Biochemist: The target is a DUF3768 domain-containing protein from Alphaproteobacteria.

Its sequence is: MLTLVVTTRDRVRTLNDQLRQQQTGGTIVTTPGVRALGAAAVAATLRAIAAFDDFGAYNDPFDEHEFGSVVIEGQTVWFKVEAYDLDLRWHSPDPADPAVTHRIMTLMLPREY

The starting minibinder is: NKGAEMVFKAFVELARKGKADESAIKTAEELMNRYKNLSLEEIALLMSLIKKHLEEFLENPDVSEEDKDFFGILSYHANDVVERVEREKIAAMQ

Co-folded model of the target and the binder:
């Protein structure tokens, strides 16, 4: 049997899900607009992001689960997971390898993007 | 390239749903029909043009909140395709 190939995309998706769902394997940051919603709203947003499963063709075209949009009390909030090198200077040389990647999930308002 | 095709198809679908004029819809359909033959450079250029068009559309204060969500997300992904294509070009150079 040919070896089952786990693509870089599958590995990246798993690591993005880990940060999103378990809040581990990276750093979570919020923008001023998101913080201004208040601590309770930020907590609710994080719960909605962890439960988010509406990944589809136009909102997750690469099947990496790196971006999504939730609505909390009428306010749209985006989450975006980015894989940087360890110096936070460039895109990670291998986003599927946590040893060379600083993974950051940012919560932001669409107007702040 | 599958991501770029999905963004392109979503743009065409949402442009028709979002009331883009007939000229814009026809142009997007023609580009979609030729998409499979485009080079990485042409894909990146096309995604950049889509992003610019969406950003200009989104500046209109009459755009509904629903359309802001759809076209905002689409604009994000068009830019992301540009970035991914640029990374592929660099990787191919070794």
């Amino acid at each position: 049997m040919l070896t089952l190939v786990v693509t870089t995309r599958d590995r990246v998706r798993t690591l993005n899900d880990q940060l999103r769902q378990q809040q581990t394997g990276g750093t979570i940051v919020t923008t001023p607009g998101v913080r201004a919603l208040g601590a309770a709203a930020v907590a609710a947003t994080l719960r909605a992001i962890a439960a988010f499963d509406d990944f589809g063709a136009y909102n997750d075209p690469f099947d990496e689960h790196e971006f999504g949009s939730v609505v909390i009390e009428g306010q749209t909030v985006w989450f975006k997971v980015e894989a940087y090198d360890l110096d936070l200077r460039w895109h990670s040389p291998d986003p599927a390898d946590p040893a060379v990647t600083h993974r950051i999930m940012t919560l932001m308002l669409p107007r702040e993007y | 390239n599958k991501g770029a095709e999905m963004v392109f198809k979503a743009f065409v679908e949402l442009a028709r749903k979002g009331k883009a004029d007939e000229s814009a819809i026809k142009t997007a359909e023609e580009l979609m029909n030729r998409y499979k033959n485009l080079s990485l450079e042409e894909i990146a250029l096309l995604m950049s043009l889509i992003k610019k068009h969406l950003e200009e559309f989104l500046e209109n204060p009459d755009v509904s909140e629903e359309d802001k969500d759809f076209f905002g997300i689409l604009s994000y992904h068009a830019n992301d395709v540009v970035e991914r294509v640029e990374r592929e070009k660099i990787a191919a150079m070794q």

All structures and binding outcomes here are predictions, with no measurements behind them.

The first trial swaps Arg84Tyr in the binder's helix 4. Does this variant bind more tightly than the starting design?

Structural biologist: No, it is predicted to bind far less tightly. Arg84 lies against target Phe62 and forms salt bridges with target Glu64 and Glu66, despite the target's Arg9 nearby. With tyrosine, the binder has no reliable placement, possibly because that acidic loop loses its positive partner. The start remains the working design.

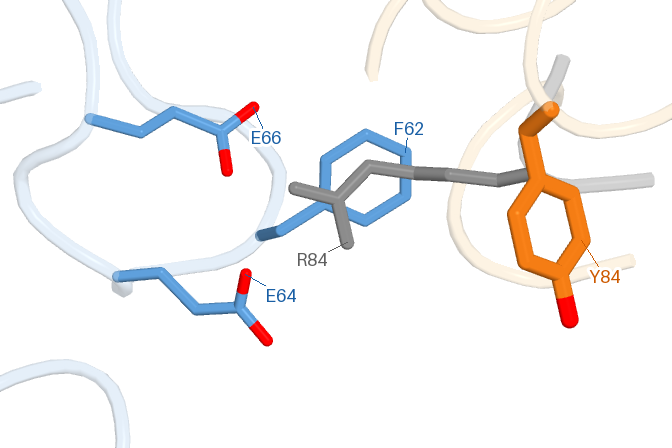
Binder Arg84Tyr, with the old side chain gray, the new one orange, and target Phe62, Glu64 and Glu66 blue. Only one of the repeated predictions is pictured each time, with dashes for its possible hydrogen bonds; the text counts only contacts that most of the models share.

Biochemist: Would Val7Leu in helix 1, together with Arg84Glu, bind better or worse?

Structural biologist: Far worse, by prediction. Binder Val7 has no steady contact to lose, while glutamate at 84 would face the target glutamates that arginine pairs with. Repulsion is plausible, but the bound arrangement is uncertain and neither swap is isolated.

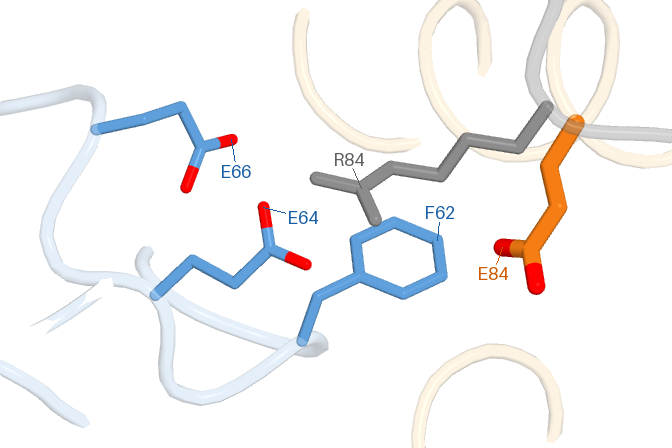
Arg84Glu, overlaid on the earlier pose, with target Phe62, Glu64 and Glu66.

Biochemist: Is Val7Tyr with His77Phe, in helix 4, predicted to be an improvement?

Structural biologist: No, a step backward, with no clear docking position. Binder His77 touches target Asn59 and Pro61 and hydrogen-bonds to the Asn59 backbone. Phenylalanine cannot make that bond, though the bulkier residue at 7 may also contribute.

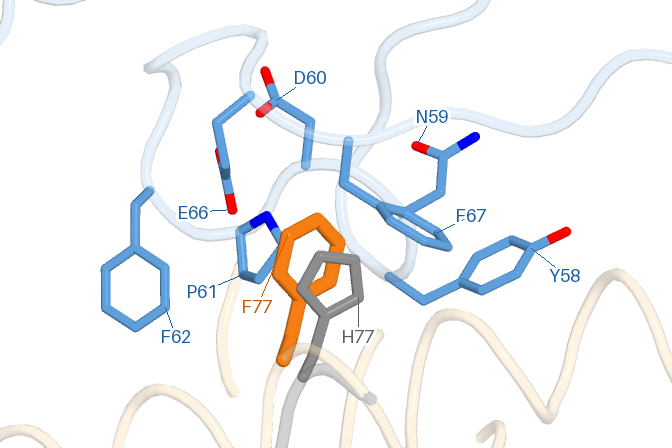
His77Phe, overlaid on the earlier pose, with target Asn59, Pro61 and Phe67.

Biochemist: Is Asp80Asn, in helix 4, likely to harm binding?

Structural biologist: No, it is likely neutral. Binder Asp80 sits near the like charge of target Glu66, and asparagine offers a hydrogen bond there instead. Binder Tyr76 loses contact with target Lys80, which may offset the gain. The swap is not kept.

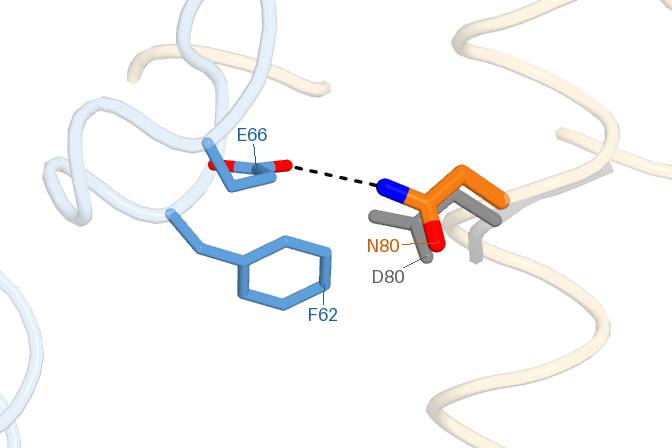
Asp80Asn beside target Phe62 and Glu66.

Biochemist: What is the expected outcome of Gly3Trp in helix 1 with Asp69Trp in helix 4?

Structural biologist: Probably diminished binding. Binder Gly3 only grazes target Pro61 and Phe62, and binder Asp69 hydrogen-bonds to target Thr76. The large rings may not fit, but the variant cannot be placed well enough to tell.

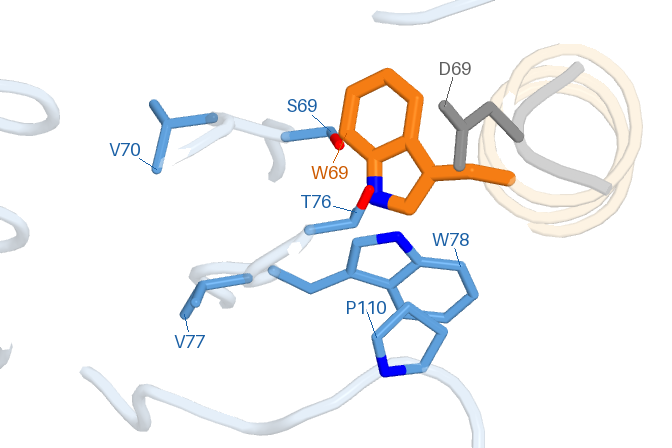
Asp69Trp, overlaid on the earlier pose, with target Ser69, Thr76 and Trp78.

Biochemist: Will the target be bound less tightly after Gly72Leu, in helix 4?

Structural biologist: No, far more tightly, the prediction says. Glycine hardly reaches target Trp78, whereas leucine rests against its ring. Burying that nonpolar surface probably helps, as may leucine's greater preference for helices. Binder Asn1 also meets target Phe62, although hydrogen bonds from binder Asp69 and Asn79 to target Thr76 and Tyr113 disappear. This becomes the working design.

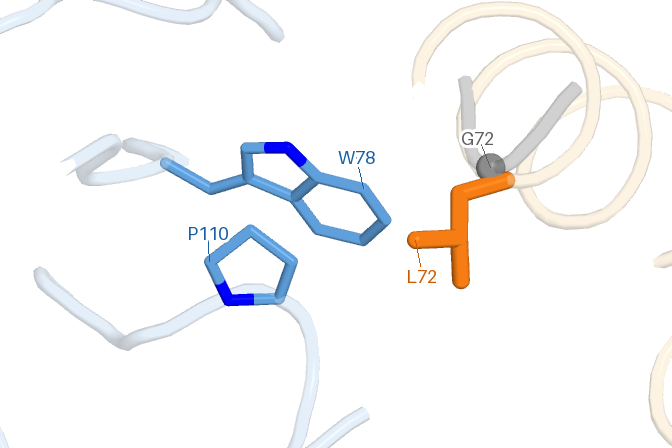
Gly72Leu with target Trp78 and Pro110.

Biochemist: Does adding His77Ser and Asp80Lys make it bind more tightly?

Structural biologist: Yes, tighter binding is predicted, and both swaps carry forward. Serine stays against target Pro61 and bonds to the backbone of target Tyr58 instead of Asn59. Lysine removes the negative charge near target Glu66 and forms a salt bridge with target Glu82, while binder Arg84 loses its bridge to Glu66. This trial alone cannot divide the credit.

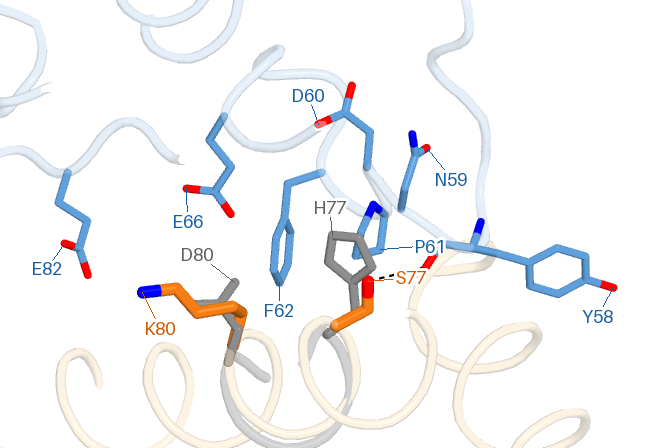
His77Ser and Asp80Lys with target Tyr58, Asn59, Pro61, Glu66 and Glu82.

Biochemist: Would Phe70Val with Arg84Met, both in helix 4, bind better or worse than the working design?

Structural biologist: Far worse, as modelled. Valine gives up phenylalanine's contact with target Tyr58. Methionine still touches target Phe62 but cannot pair with target Glu64, and binder Lys80 loses its salt bridge too. Lost aromatic packing, lost charge pairing or both could be responsible.

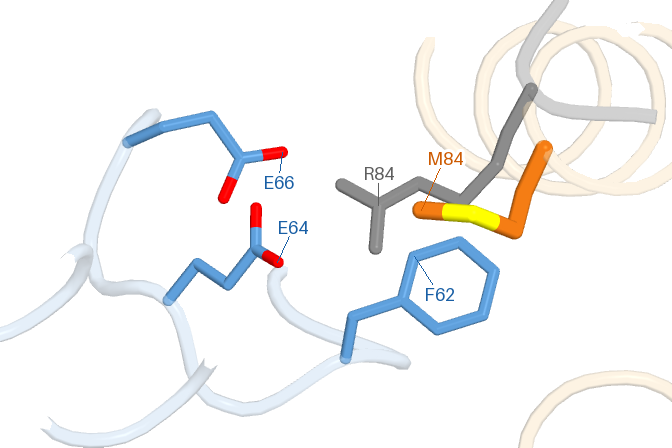
Arg84Met with target Phe62, Glu64 and Glu66.

Biochemist: Is Gly3Ile predicted to improve on the working design?

Structural biologist: No, it is a large step backward. Glycine brushes target Ala57 and Pro61, and isoleucine finds no lasting contact. Binder Asn1 lets go of target Pro61 and Phe62, and binder Met6 of target Tyr58, suggesting that bulk here disturbs how helix 1 sits.

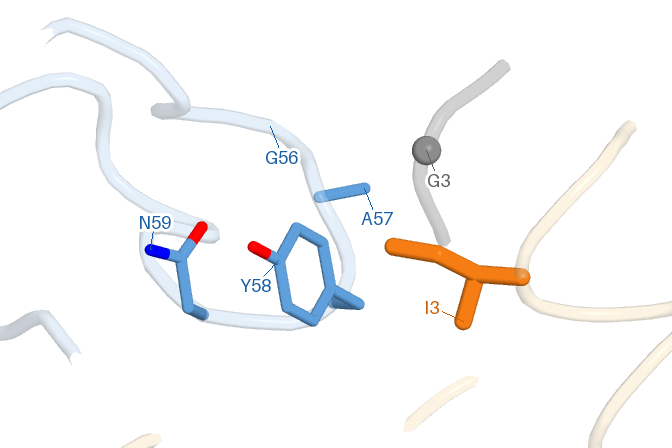
Gly3Ile, with the old binder overlaid on the new pose, near target Gly56, Ala57, Tyr58 and Asn59.

Biochemist: Are Leu72Met and Val81Leu, together in helix 4, likely to be harmful?

Structural biologist: Yes, likely harmful. Methionine keeps target Trp78 and adds Pro110, while leucine at 81 touches target Pro61 and Phe62 just as valine does. Those contacts do not explain the decline, though binder Asn1 and Val7 both lose touch with target Pro61.

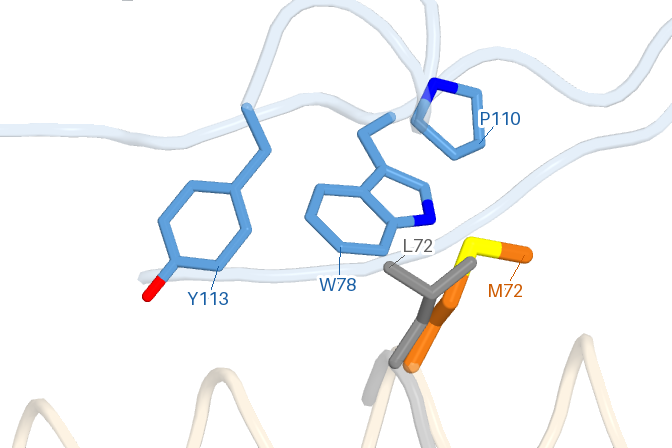
Leu72Met with target Trp78, Pro110 and Tyr113.

Biochemist: What is expected from Leu54Met in helix 3 with Asn79Ile in helix 4?

Structural biologist: Probably much weaker binding. Target Tyr113 loses its contact with binder position 54 and gains one with Ile79, where asparagine only skims it. The binder shifts, detaching its Asn1 and bringing its Arg84 near target Arg9. Either swap might cause that movement.

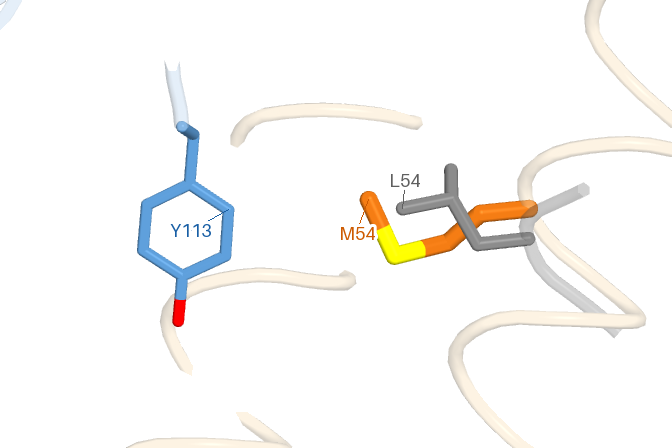
Leu54Met with target Tyr113.

Biochemist: Will the target be held less tightly after Val7Trp and Arg84Tyr?

Structural biologist: Yes, far less tightly in the prediction, with no dependable bound arrangement. In the working design, Val7 nestles against target Tyr58 and Pro61, and Arg84 meets target Phe62 and Glu64. Arg84Tyr alone fares badly in the starting design, so the tryptophan's share is unclear.

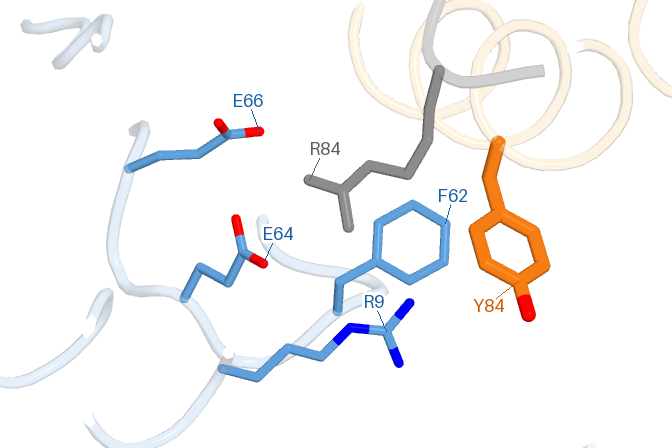
Arg84Tyr with target Arg9, Phe62, Glu64 and Glu66.

Biochemist: Does the Ser77Leu variant bind more tightly than the working design?

Structural biologist: No, its computed binding is far weaker. Leucine reaches target Asn59 and Phe67 but cannot make serine's hydrogen bond to the target's Tyr58 backbone. Binder Phe70 also parts from that tyrosine. This spot seems to suit a polar group able to bond to the loop's backbone.

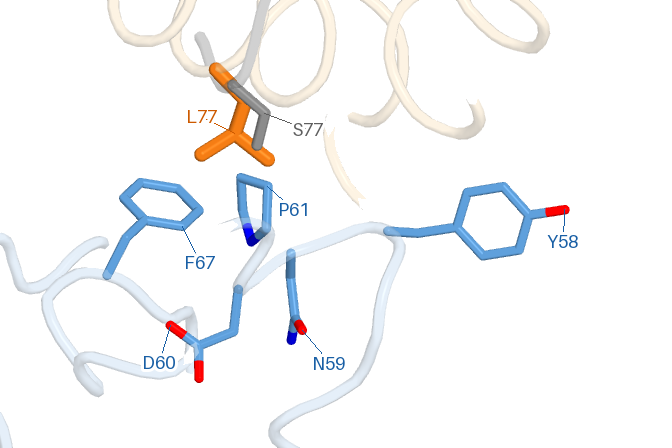
Ser77Leu with target Tyr58, Asn59, Pro61 and Phe67.

Biochemist: Would Lys80Asp, restoring the binder's original residue, bind better or worse?

Structural biologist: Far worse is the prediction. The salt bridge to target Glu82 gives way to a negative charge beside target Glu66, and binder Met6 and Ala10 leave target Tyr58. This isolates lysine's advantage when Ser77 is present. Since asparagine makes little difference in the starting design, supplying positive charge may matter more than removing repulsion.

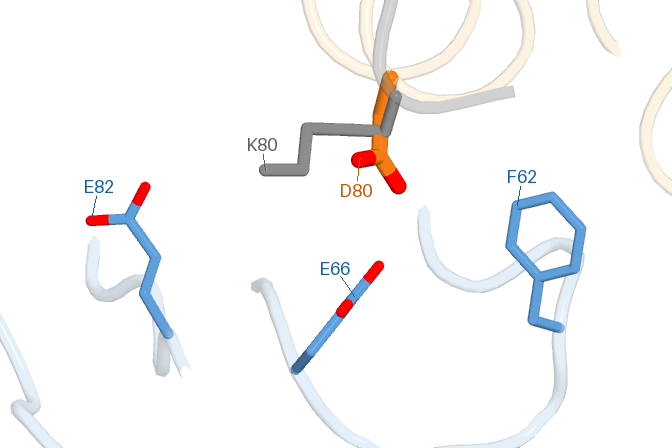
Lys80Asp with target Phe62, Glu66 and Glu82.

Biochemist: Is Tyr76Leu with Arg87Asn, both in helix 4, a predicted improvement?

Structural biologist: No, a major setback. Binder Tyr76 lies among target Phe67, Trp78, Lys80 and Tyr113. Leucine keeps the aromatic neighbours but misses the lysine, and asparagine loses arginine's contact with target His91. Both shorter side chains may lack the reach needed, but their effects cannot be separated.

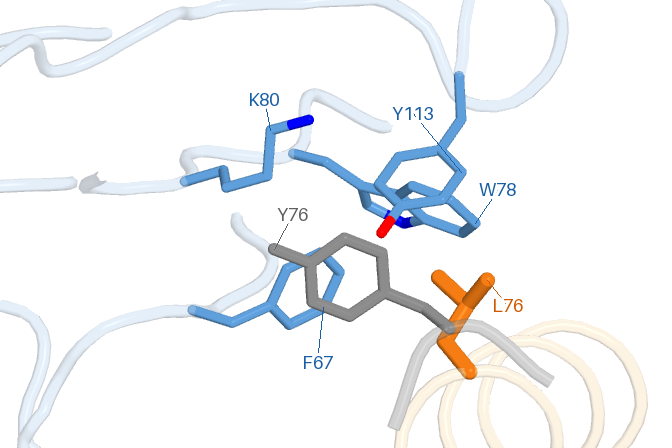
Tyr76Leu with target Phe67, Trp78, Lys80 and Tyr113.

Biochemist: Is Ser77Phe likely to hurt binding?

Structural biologist: Yes, it likely does. The ring touches target Asn59, Pro61, Phe62, Glu66 and Phe67, yet the hydrogen bond to target Tyr58 is gone and binder Asn1 comes away. The predicted loss is smaller than with leucine, so size alone is no explanation. Broader packing may partly repay the missing bond.

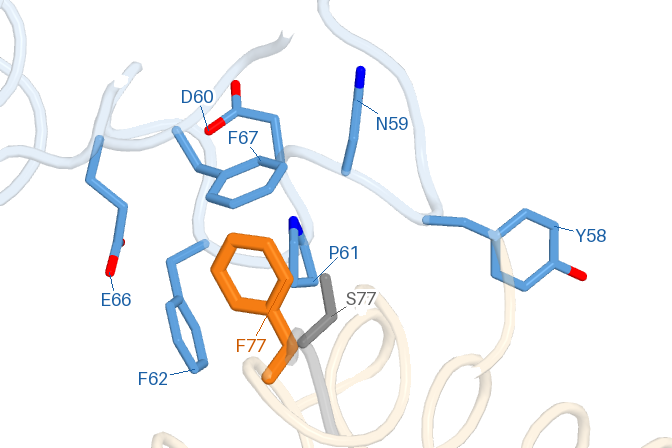
Ser77Phe with target Tyr58, Asn59, Pro61, Phe62, Glu66 and Phe67.

Biochemist: What outcome is expected for Phe70Lys with Tyr76Lys?

Structural biologist: Probably greatly diminished binding. Binder Lys70 stays against target Tyr58 and adds a salt bridge to target Asp54. Binder Lys76 retains target Trp78 and Tyr113 but loses target Phe67 and Lys80, and the binder changes position. The new charge pair apparently cannot make up for removing both rings.

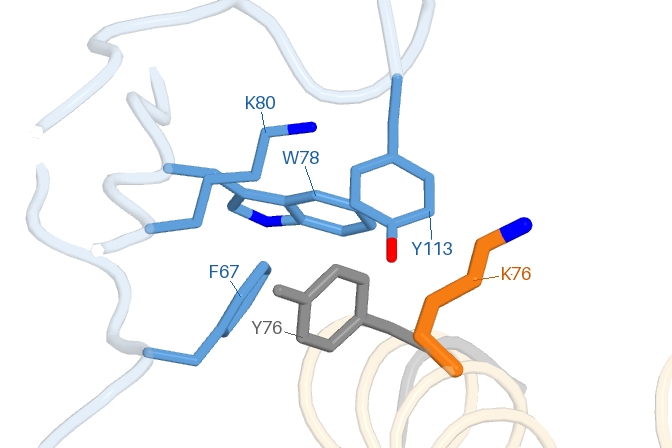
Tyr76Lys with target Phe67, Trp78, Lys80 and Tyr113.

Biochemist: Will the target be bound less tightly after Tyr76Arg and Lys80Glu?

Structural biologist: Yes, less tightly, as modelled. Arginine keeps tyrosine's aromatic neighbours, bonds to the target's Asn59 backbone and pairs with target Glu66, but approaches the positive target Lys80. Binder Glu80 forfeits the bridge to target Glu82 and sits near target Glu66. That loss and the like charges may outweigh the new bonds.

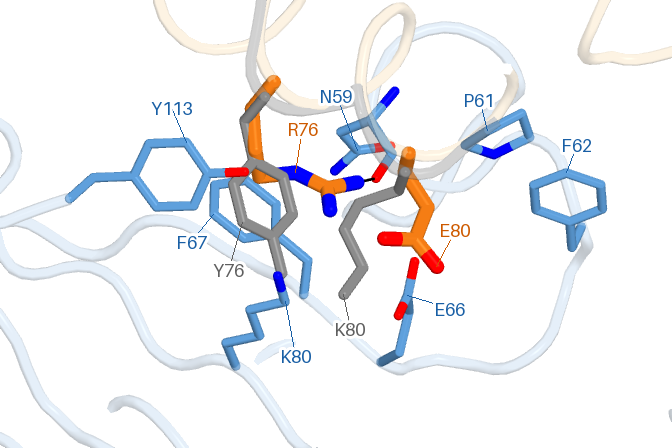
Tyr76Arg and Lys80Glu with target Asn59, Glu66, Phe67, Lys80 and Tyr113.

Biochemist: Which design comes out best overall?

Structural biologist: The one carrying Gly72Leu, His77Ser and Asp80Lys. It is predicted to bind far better than the start, with a confidently modelled interface.

Its sequence is: NKGAEMVFKAFVELARKGKADESAIKTAEELMNRYKNLSLEEIALLMSLIKKHLEEFLENPDVSEEDKDFFLILSYSANKVVERVEREKIAAMQ

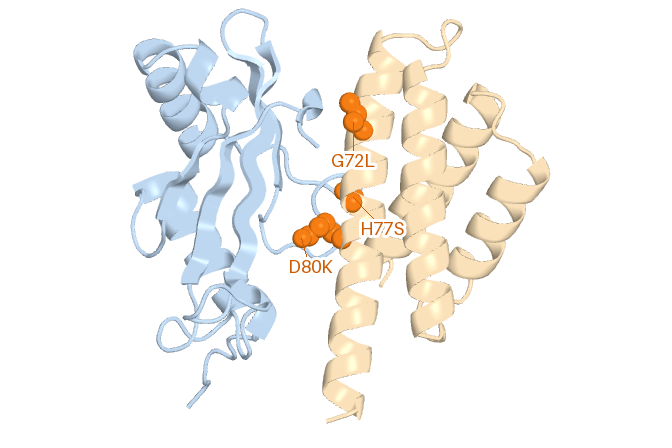
The final complex, with the target pale blue, the binder pale orange, and binder Leu72, Ser77 and Lys80 as orange spheres.

Biochemist: What does this target want from a binder?

Structural biologist: The predictions favor an interface carried by helix 4, combining nonpolar packing with positive charge. For packing, they favor leucine at 72 against target Trp78, the clearest gain from a single swap. They also favor keeping binder Tyr76 among target Phe67, Trp78 and Tyr113, and binder Phe70 against target Tyr58, although that evidence comes from paired swaps.

For charge, they favor binder Lys80 facing target Glu82, and binder Arg84 pairing with target Glu64 while lying against target Phe62. At 77 they favor a hydrogen-bonding side chain such as serine, though serine is not shown to beat histidine by itself. Glycine at 3 appears to let the binder's N-terminal end settle against the target loop from Ala57 to Phe62.

They disfavor acidic residues at 80, giving up arginine at 84, and bulky nonpolar residues at 3 or 77. Extra contacts at a swapped position do not ensure better predicted binding, especially when the binder's hold on that target loop loosens.